Nanobody substitutions at the surface of a Paenibacillus thioredoxin

The binder covered a patch of loops and short helical stretches on the thiol reductase thioredoxin from Paenibacillus. This surface included the tryptophan and proline of the active-site motif, a neighbouring acidic stretch, and a loop with exposed backbone.

Target sequence: MKKLSSASEFEREIQGDQTAVVKFYADWCPDCKRLDQHFGQIISEYPTFNFYDVNVEELVDVAEGQDVRGIPSLLVFRNGQKVAHLHSANLKTPQQARDFLNTL

Starting nanobody (VHH): QVQLQESGGGLVQAGGSLRLSCVASGRDFSERAIVWFRQAPGKERKFVAAIYQTTPYYAESVKGRFTISRDNAKNTVHLQMNSLKPEDTAVYYCHSANSDDVYGYWGKGTQVTVSS

Structure prediction before any mutation:
């Protein structure tokens, strides 16, 4: 999983035709830390997806532009287009992440 | 609505120190993350430091030089900035957020200028 550290990098990495899954987080977020304990296993279950992190405190304008109000959130892109958005209210357990990714 | 007021900015020579304060109105101060950002002209806002409950977090560029602290009785967060460098020159913003509202509330900013 690759951390995106600039808006330019975010824009480049979402342009491919492979499914890009972007996890939005903050270092102070308890739910984000709990999800992180399980996210490595989740990544291994979807080898055809590219997984990325965005720290919402570092890339504030990216998070705002993508309508990320709560954390953690999963956003999915193909060819530069957001094709799915799992809001933080529906991302409380690892199984919720799996259920979401299985719809892709 | 929460209102945030920053103070303590100013002009200082390289190697000097400044102490920023962020005072918040509202009863939920202790339950929110308080985050300092800075923005140089023509640049994106950059994370500086945050405190959530009692745990501080720092950007790598300020670790060892800046210290964030919180006084919940006074609804105040302080950012002690030591060993200041010209690249620390920016408007510093205080931001209050939580996991369900990352946009949160923003102060108006305070200018910090570090001369060589």
């Amino acid at each position: 999983m690759k951390k995106l550290s600039s808006a330019s990098e975010f824009e480049r990495e979402i342009q491919g035709d492979q499914t890009a899954v972007v996890k939005f987080y903050a270092d102070w977020c308890p739910d984000c830390k709990r999800l992180d304990q399980h996210f490595g296993q989740i990544i291994s279950e979807y080898p055809t997806f590219n997984f990325y992190d965005v720290n919402v405190e570092e890339l504030v304008d990216v998070a705002e532009g993508q309508d990320v109000r709560g954390i953690p959130s999963l956003l999915v892109f193909r060819n530069g287009q957001k094709v799915a958005h799992l809001h933080s209210a529906n991302l409380k357990t690892p199984q919720q992440a799996r259920d979401f990714l299985n719809t892709l | 609505q929460v209102q945030l007021q920053e103070s303590g900015g100013g002009l200082v020579q390289a190697g000097g120190s400044l102490r920023l304060s962020c005072v918040a109105s509202g009863r939920d101060f202790s339950e929110r993350a308080i985050v300092w950002f800075r923005q140089a002209p023509g640049k994106e806002r950059k994370f500086v430091a945050a405190i959530y409950q009692t745990t501080p977090y720092y950007a790598e560029s300020v670790k060892g030089r800046f210290t964030i602290s919180r006084d919940n009785a006074k609804n105040t967060v302080h950012l002690q900035m030591n060993s200041l460098k010209p690249e620390d020159t920016a408007v510093y913003y205080c931001h209050s957020a939580n996991s369900d509202d990352v946009y949160g509330y923003w102060g108006k900013g305070t200018q910090v200028t570090v001369s060589s």

Residues are numbered sequentially along each chain, without an antibody numbering scheme. Every structure and outcome here came from computation, and none was measured in a laboratory.

At the start, the binder's A33 (CDR1) and A50, Y52 and Y57 (CDR2) covered target D27, W28 and P30, while its V35 and F37 lay against target E57. CDR3 ran along target V68 to I71. Each variant was made from, and compared with, the best design so far, called the baseline.

1. Y103L, in CDR3, left the modelled interface essentially unchanged. The tyrosine had rested against target E64, V68 and R69 and hydrogen-bonded to the V68 backbone, whereas leucine reached only E64. Binder D101 also lost its salt bridge to target R69, and binder E44 met target S6. Neither the tyrosine's extra contacts nor that salt bridge seemed essential. The baseline stayed.

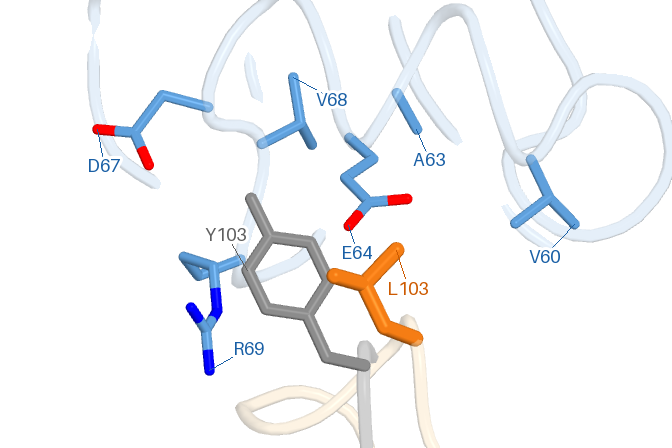
Y103L near target E64, V68 and R69, with the old side chain in gray, the new one in orange and target residues in blue. Throughout, dashed lines are the polar contacts of just the one model drawn; the text goes by what most predictions agree on, which may be fewer bonds.

2. A50M + Y52M, both in CDR2, had a strongly negative predicted effect. Binder A50 had contacted target W28, and Y52 had covered target P30, but the variant could not be placed reliably on the target. Crowding at position 50 or the loss of a ring against proline could have been responsible, and the pair did not distinguish them. Both were discarded.

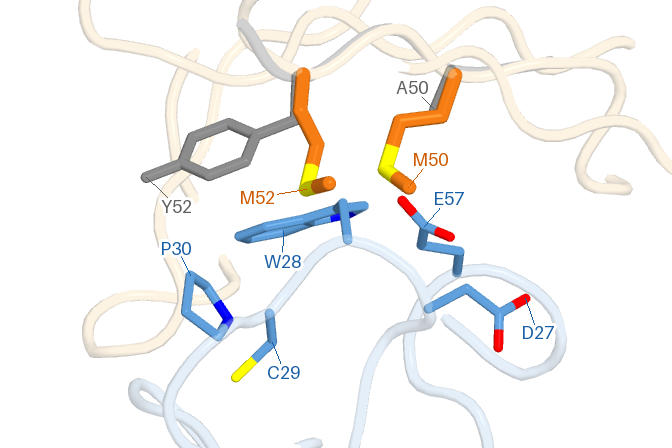
A50M + Y52M laid onto the baseline pose, near target W28 and P30.

3. With Y103N, the modelled interface improved. Asparagine only grazed target E64, V68 and R69, where tyrosine had packed. Binder D101 traded its salt bridge with target R69 for a backbone-to-backbone hydrogen bond, and binder Y57 gained a hydrogen bond to target K33. The benefit may have come from these adjustments elsewhere, since position 103 itself lost contact. Y103N entered the baseline.

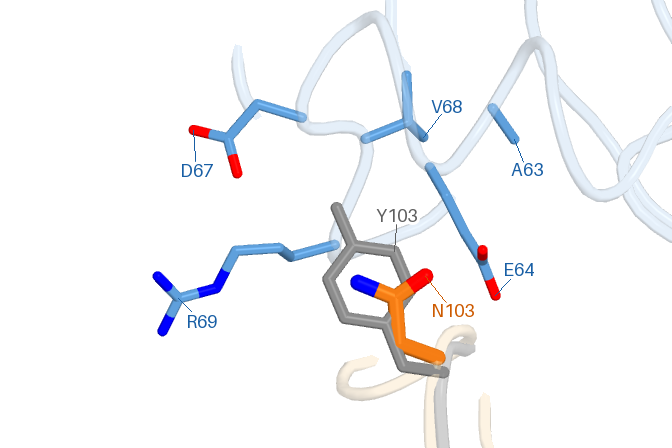
Y103N beside target E64, V68 and R69.

4. S99Y, in CDR3, made the modelled interface deteriorate. Tyrosine kept the serine's backbone hydrogen bond to target I71 and added packing on target W28. Binder V102 and W106 also gained contact with target G70 and V60, respectively, but binder Y57 lost its bond to target K33. A bulky side chain here may have disturbed the fit around W28. Serine was retained.

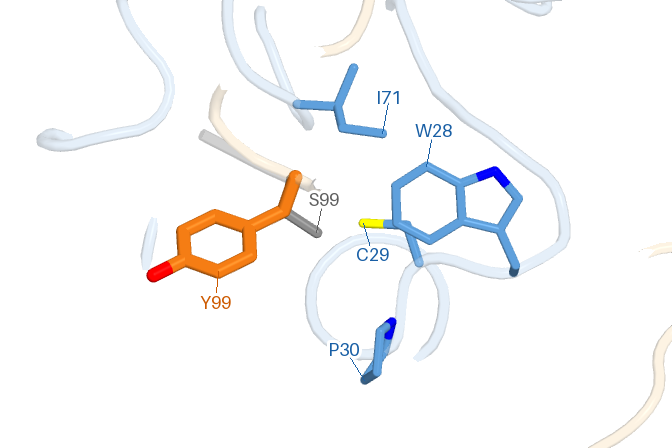
S99Y with target W28, C29, P30 and I71.

5. For D100G + N103D, both in CDR3, the predicted effect was severely negative. Position 100 touched the target only lightly before and after, and D103 made no lasting contact. The whole binder shifted: its V35 and F37 left target E57, its Y52 left target W28, and its V35 and A50 settled on W28. Glycine may have loosened the loop, or the new aspartate may have been repelled by target E64. The pair was dropped.

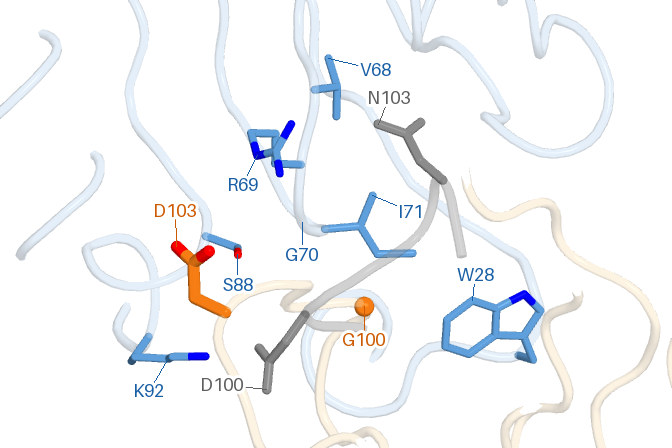
D100G + N103D near target W28, V68 to I71, S88 and K92.

6. N98W, in CDR3, caused a large deterioration of the modelled interface. Both side chains merely brushed target W28, so the big ring found no real packing. Binder A97 gained contact with W28, while binder Y57 lost its hydrogen bond to target K33. These small changes did not explain the size of the loss. Asparagine stayed.

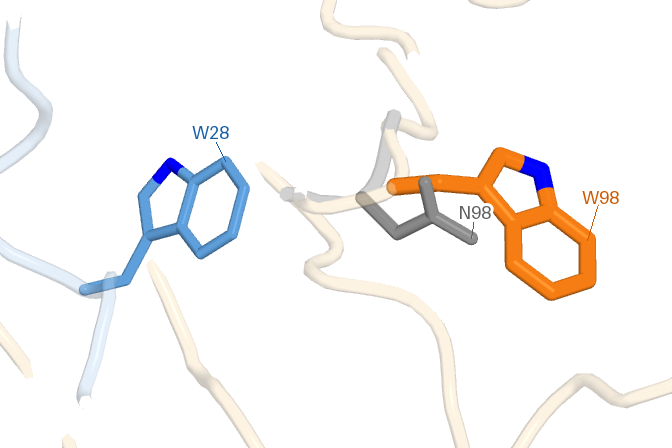
N98W beside target W28.

7. Y57G + D100E, in CDR2 and CDR3, gave a sharply negative predicted effect. Glycine gave up the tyrosine's packing on target D27 and W28 and its hydrogen bond to target K33. The longer acid at position 100 formed a salt bridge with target K92, which aspartate had only approached. Removing the ring was the likelier cause, though the two were not tested separately. Neither was kept.

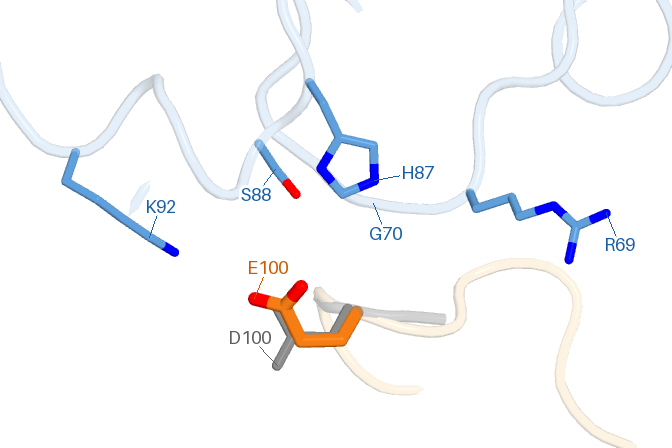
D100E near target R69, S88 and K92.

8. After N103T, the modelled interface was much as before. Threonine just touched target V68, where asparagine had skimmed target E64, V68 and R69. Either small, neutral polar residue apparently suited this peripheral position. The baseline kept N103.

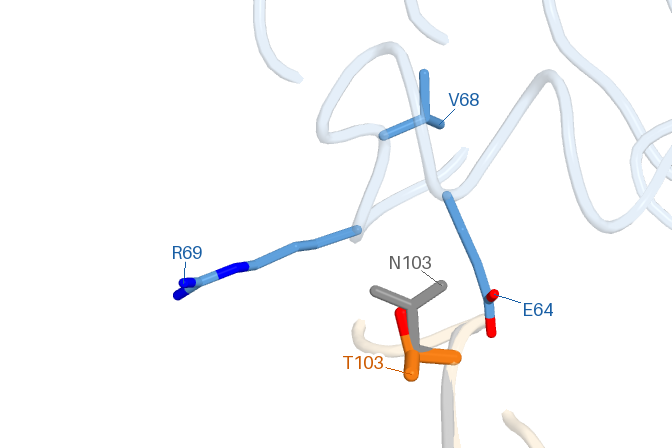
N103T with target E64, V68 and R69.

9. Under Y52T + S99A, in CDR2 and CDR3, the modelled interface deteriorated greatly. No dependable placement of the binder emerged. In the baseline, Y52 lay across target W28 and P30, and S99 bonded through its backbone to target I71. Alanine could in principle make that bond, whereas threonine could hardly cover the same rings. Suspicion therefore fell on losing Y52, as in variant 2, although neither variant isolated it. The pair was set aside.

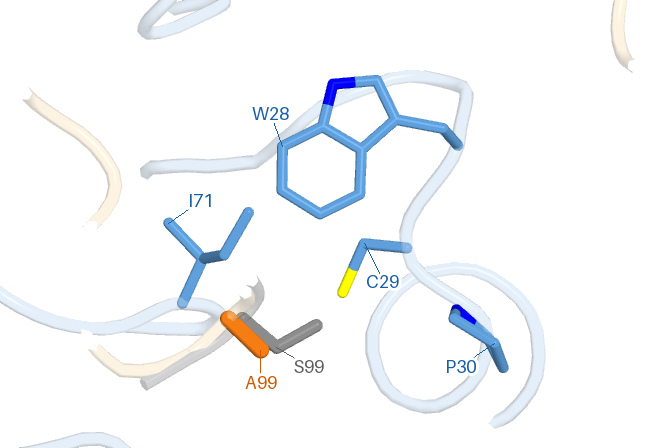
S99A near target W28, C29, P30 and I71.

10. The predicted effect of V102I, in CDR3, was positive. Valine had nestled against target V56, R69 and I71, with a backbone hydrogen bond to R69. Isoleucine preserved all of this and also reached target V68, so its extra carbon probably filled a largely hydrophobic hollow more completely. The gain came despite the loss of binder D101's backbone bond to R69. V102I was carried forward.

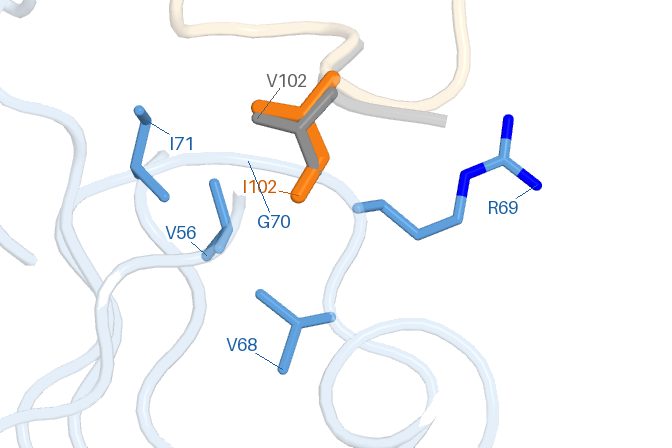
V102I among target V56, V68, R69, G70 and I71.

11. Y57K, in CDR2, had a negative predicted effect. Lysine still lay against target D27 and formed salt bridges with target D27 and E58, but it lacked the tyrosine's packing on target W28 and hydrogen bond to target K33. Charge pairs exposed to water often contribute little, and these apparently could not replace the ring and its hydroxyl. The baseline kept Y57.

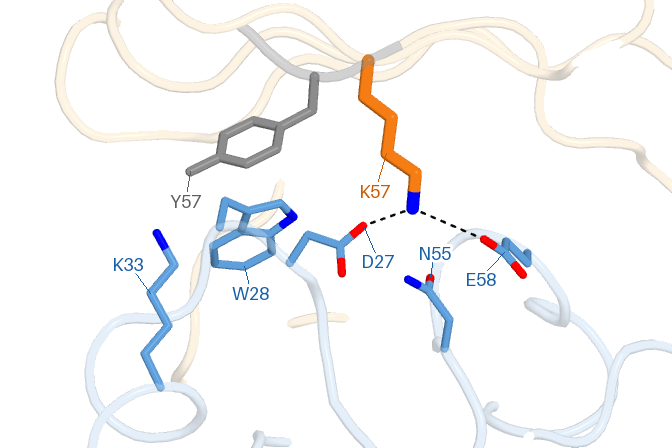
Y57K near target D27, W28, K33 and E58.

12. When I102H was introduced, the modelled interface deteriorated. Histidine kept the backbone bond to target R69 and contacted target V56 and G70, but gave up the packing on target V68, R69 and I71. Binder D100 gained a hydrogen bond to target S88 while coming close to the like charge of target D31. A flat, polar ring seemed a poorer filling for the hollow than a branched hydrocarbon. Isoleucine remained.

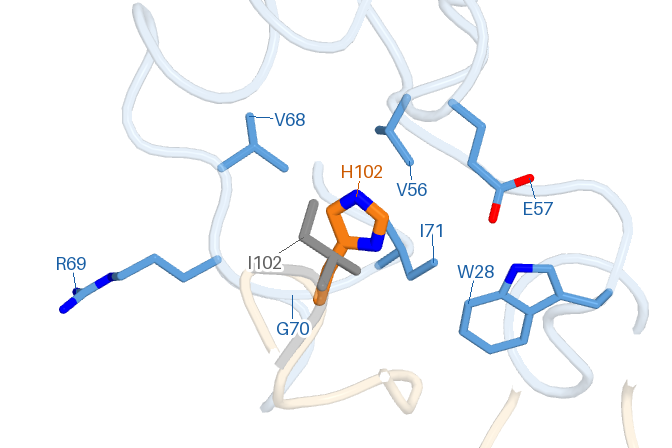
I102H among target V56, V68, R69, G70 and I71.

13. N103L produced a neutral predicted effect. Leucine packed against target E64 and R69, which asparagine had scarcely reached, without any evident benefit. Together with variants 1 and 8, this suggested that direct contact from position 103 mattered little. N103 stayed in place.

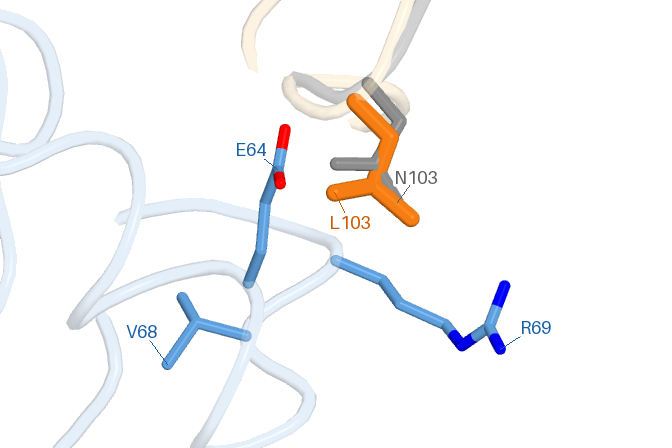
N103L beside target E64, V68 and R69.

14. With Y57V, the modelled interface deteriorated heavily. Valine held on to target D27 but reached neither W28 nor K33. In the binder's framework, R45 also lost its salt bridges to target D61 and E64. Like lysine and glycine, valine left the tyrosine's place on W28 empty, and it offered no compensating charge pair. It was not adopted.

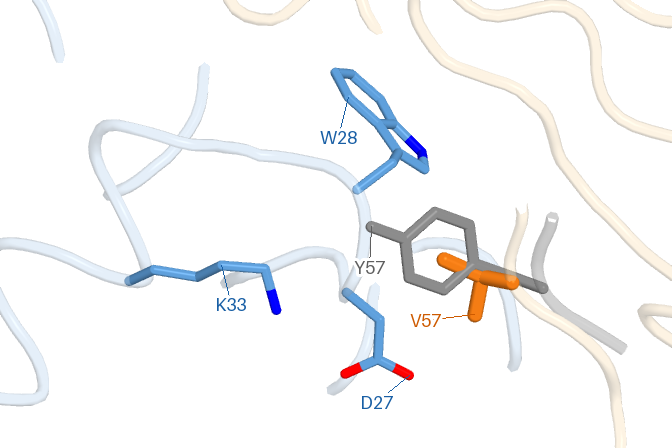
Y57V with target D27, W28 and K33.

15. T55S, in CDR2, made no appreciable difference to the modelled interface. Neither residue was in lasting contact with the target, so removing a methyl group presumably disturbed nothing important. The baseline was unchanged.

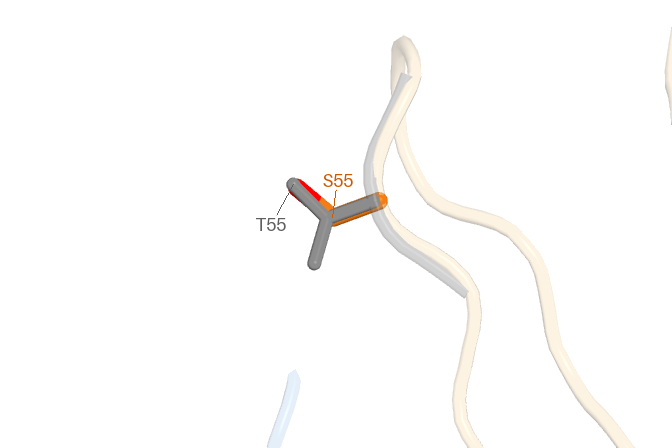
T55S, with no target residue close enough to be drawn.

16. For E31T + I34M, both in CDR1, the predicted effect was positive. Neither position held a steady contact with the target before or after, although binder A97 now packed on target W28. That contact had also appeared in variant 6, so it was not a sufficient explanation. Removing an acid facing a largely acidic partner, or repacking the nanobody beneath its loops, might have helped, but neither substitution could be credited alone. Both joined the baseline.

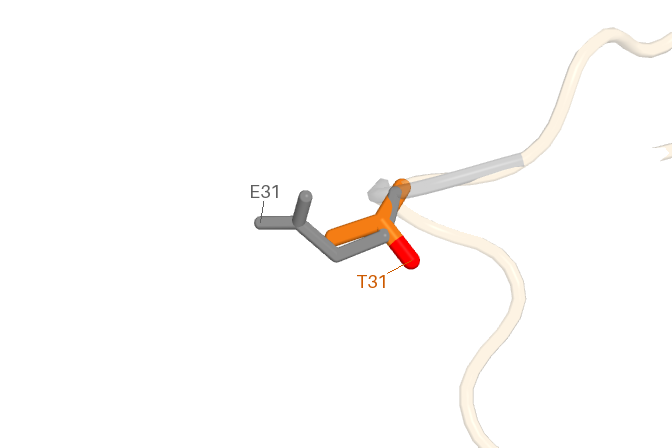
E31T, with no target residue near enough to be shown.

17. S99I led the modelled interface to deteriorate. Isoleucine kept the backbone bond to target I71 and added packing on target W28, C29 and I71, but binder A97 lost its contact with W28. As with tyrosine, a larger residue here made more contacts of its own while costing one elsewhere, which suggested limited room. S99 was retained.

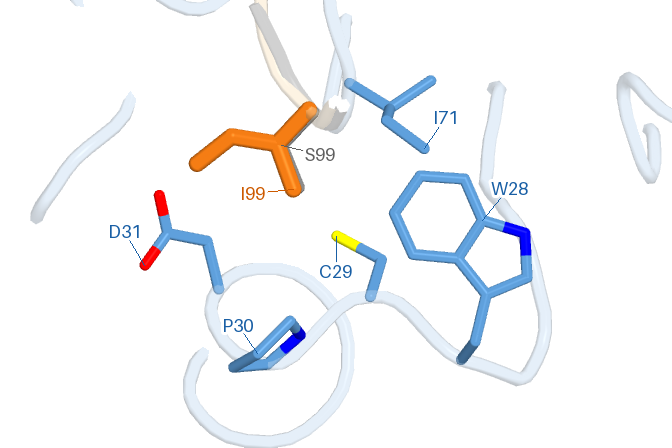
S99I with target W28, C29, P30 and I71.

The best design was variant 16, carrying E31T + I34M + V102I + Y103N relative to the start. Its modelled interface was greatly improved over the original and was predicted with confidence.

Final sequence: QVQLQESGGGLVQAGGSLRLSCVASGRDFSTRAMVWFRQAPGKERKFVAAIYQTTPYYAESVKGRFTISRDNAKNTVHLQMNSLKPEDTAVYYCHSANSDDINGYWGKGTQVTVSS

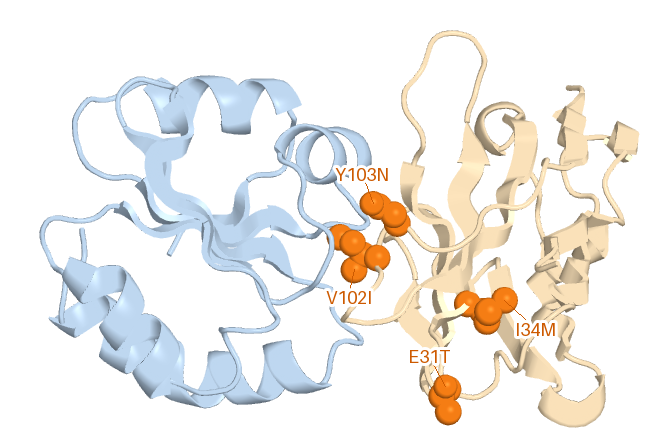
The whole final complex, with the target in pale blue, the binder in pale orange and side chains that differ from the start as orange spheres.

For this target, the predictions favored enclosing W28 and P30 with aromatic and small residues. Binder Y57 spanned target D27 and W28 and bonded to K33, binder Y52 covered W28 and P30, and binder A33 and A97 fitted against W28. The case for tyrosine was strongest at position 57, since position 52 was only changed in pairs.

Along the target's V68 to I71 loop, the predictions favored backbone hydrogen bonds from binder positions 99 and 102, with a small serine at 99 and a branched hydrophobic residue, best of all isoleucine, at 102. Position 103 did well with asparagine and tolerated threonine or leucine. In the binder's framework, F37 and F47 lay on target E57, and R45 paired with target D61 and E64, although none of these was substituted.

The predictions argued against bulk at binder positions 98 and 99, histidine at 102, removal of the CDR2 tyrosines, and the pair D100G + N103D. Added contacts or salt bridges were not enough when they came at the expense of the fit around target W28.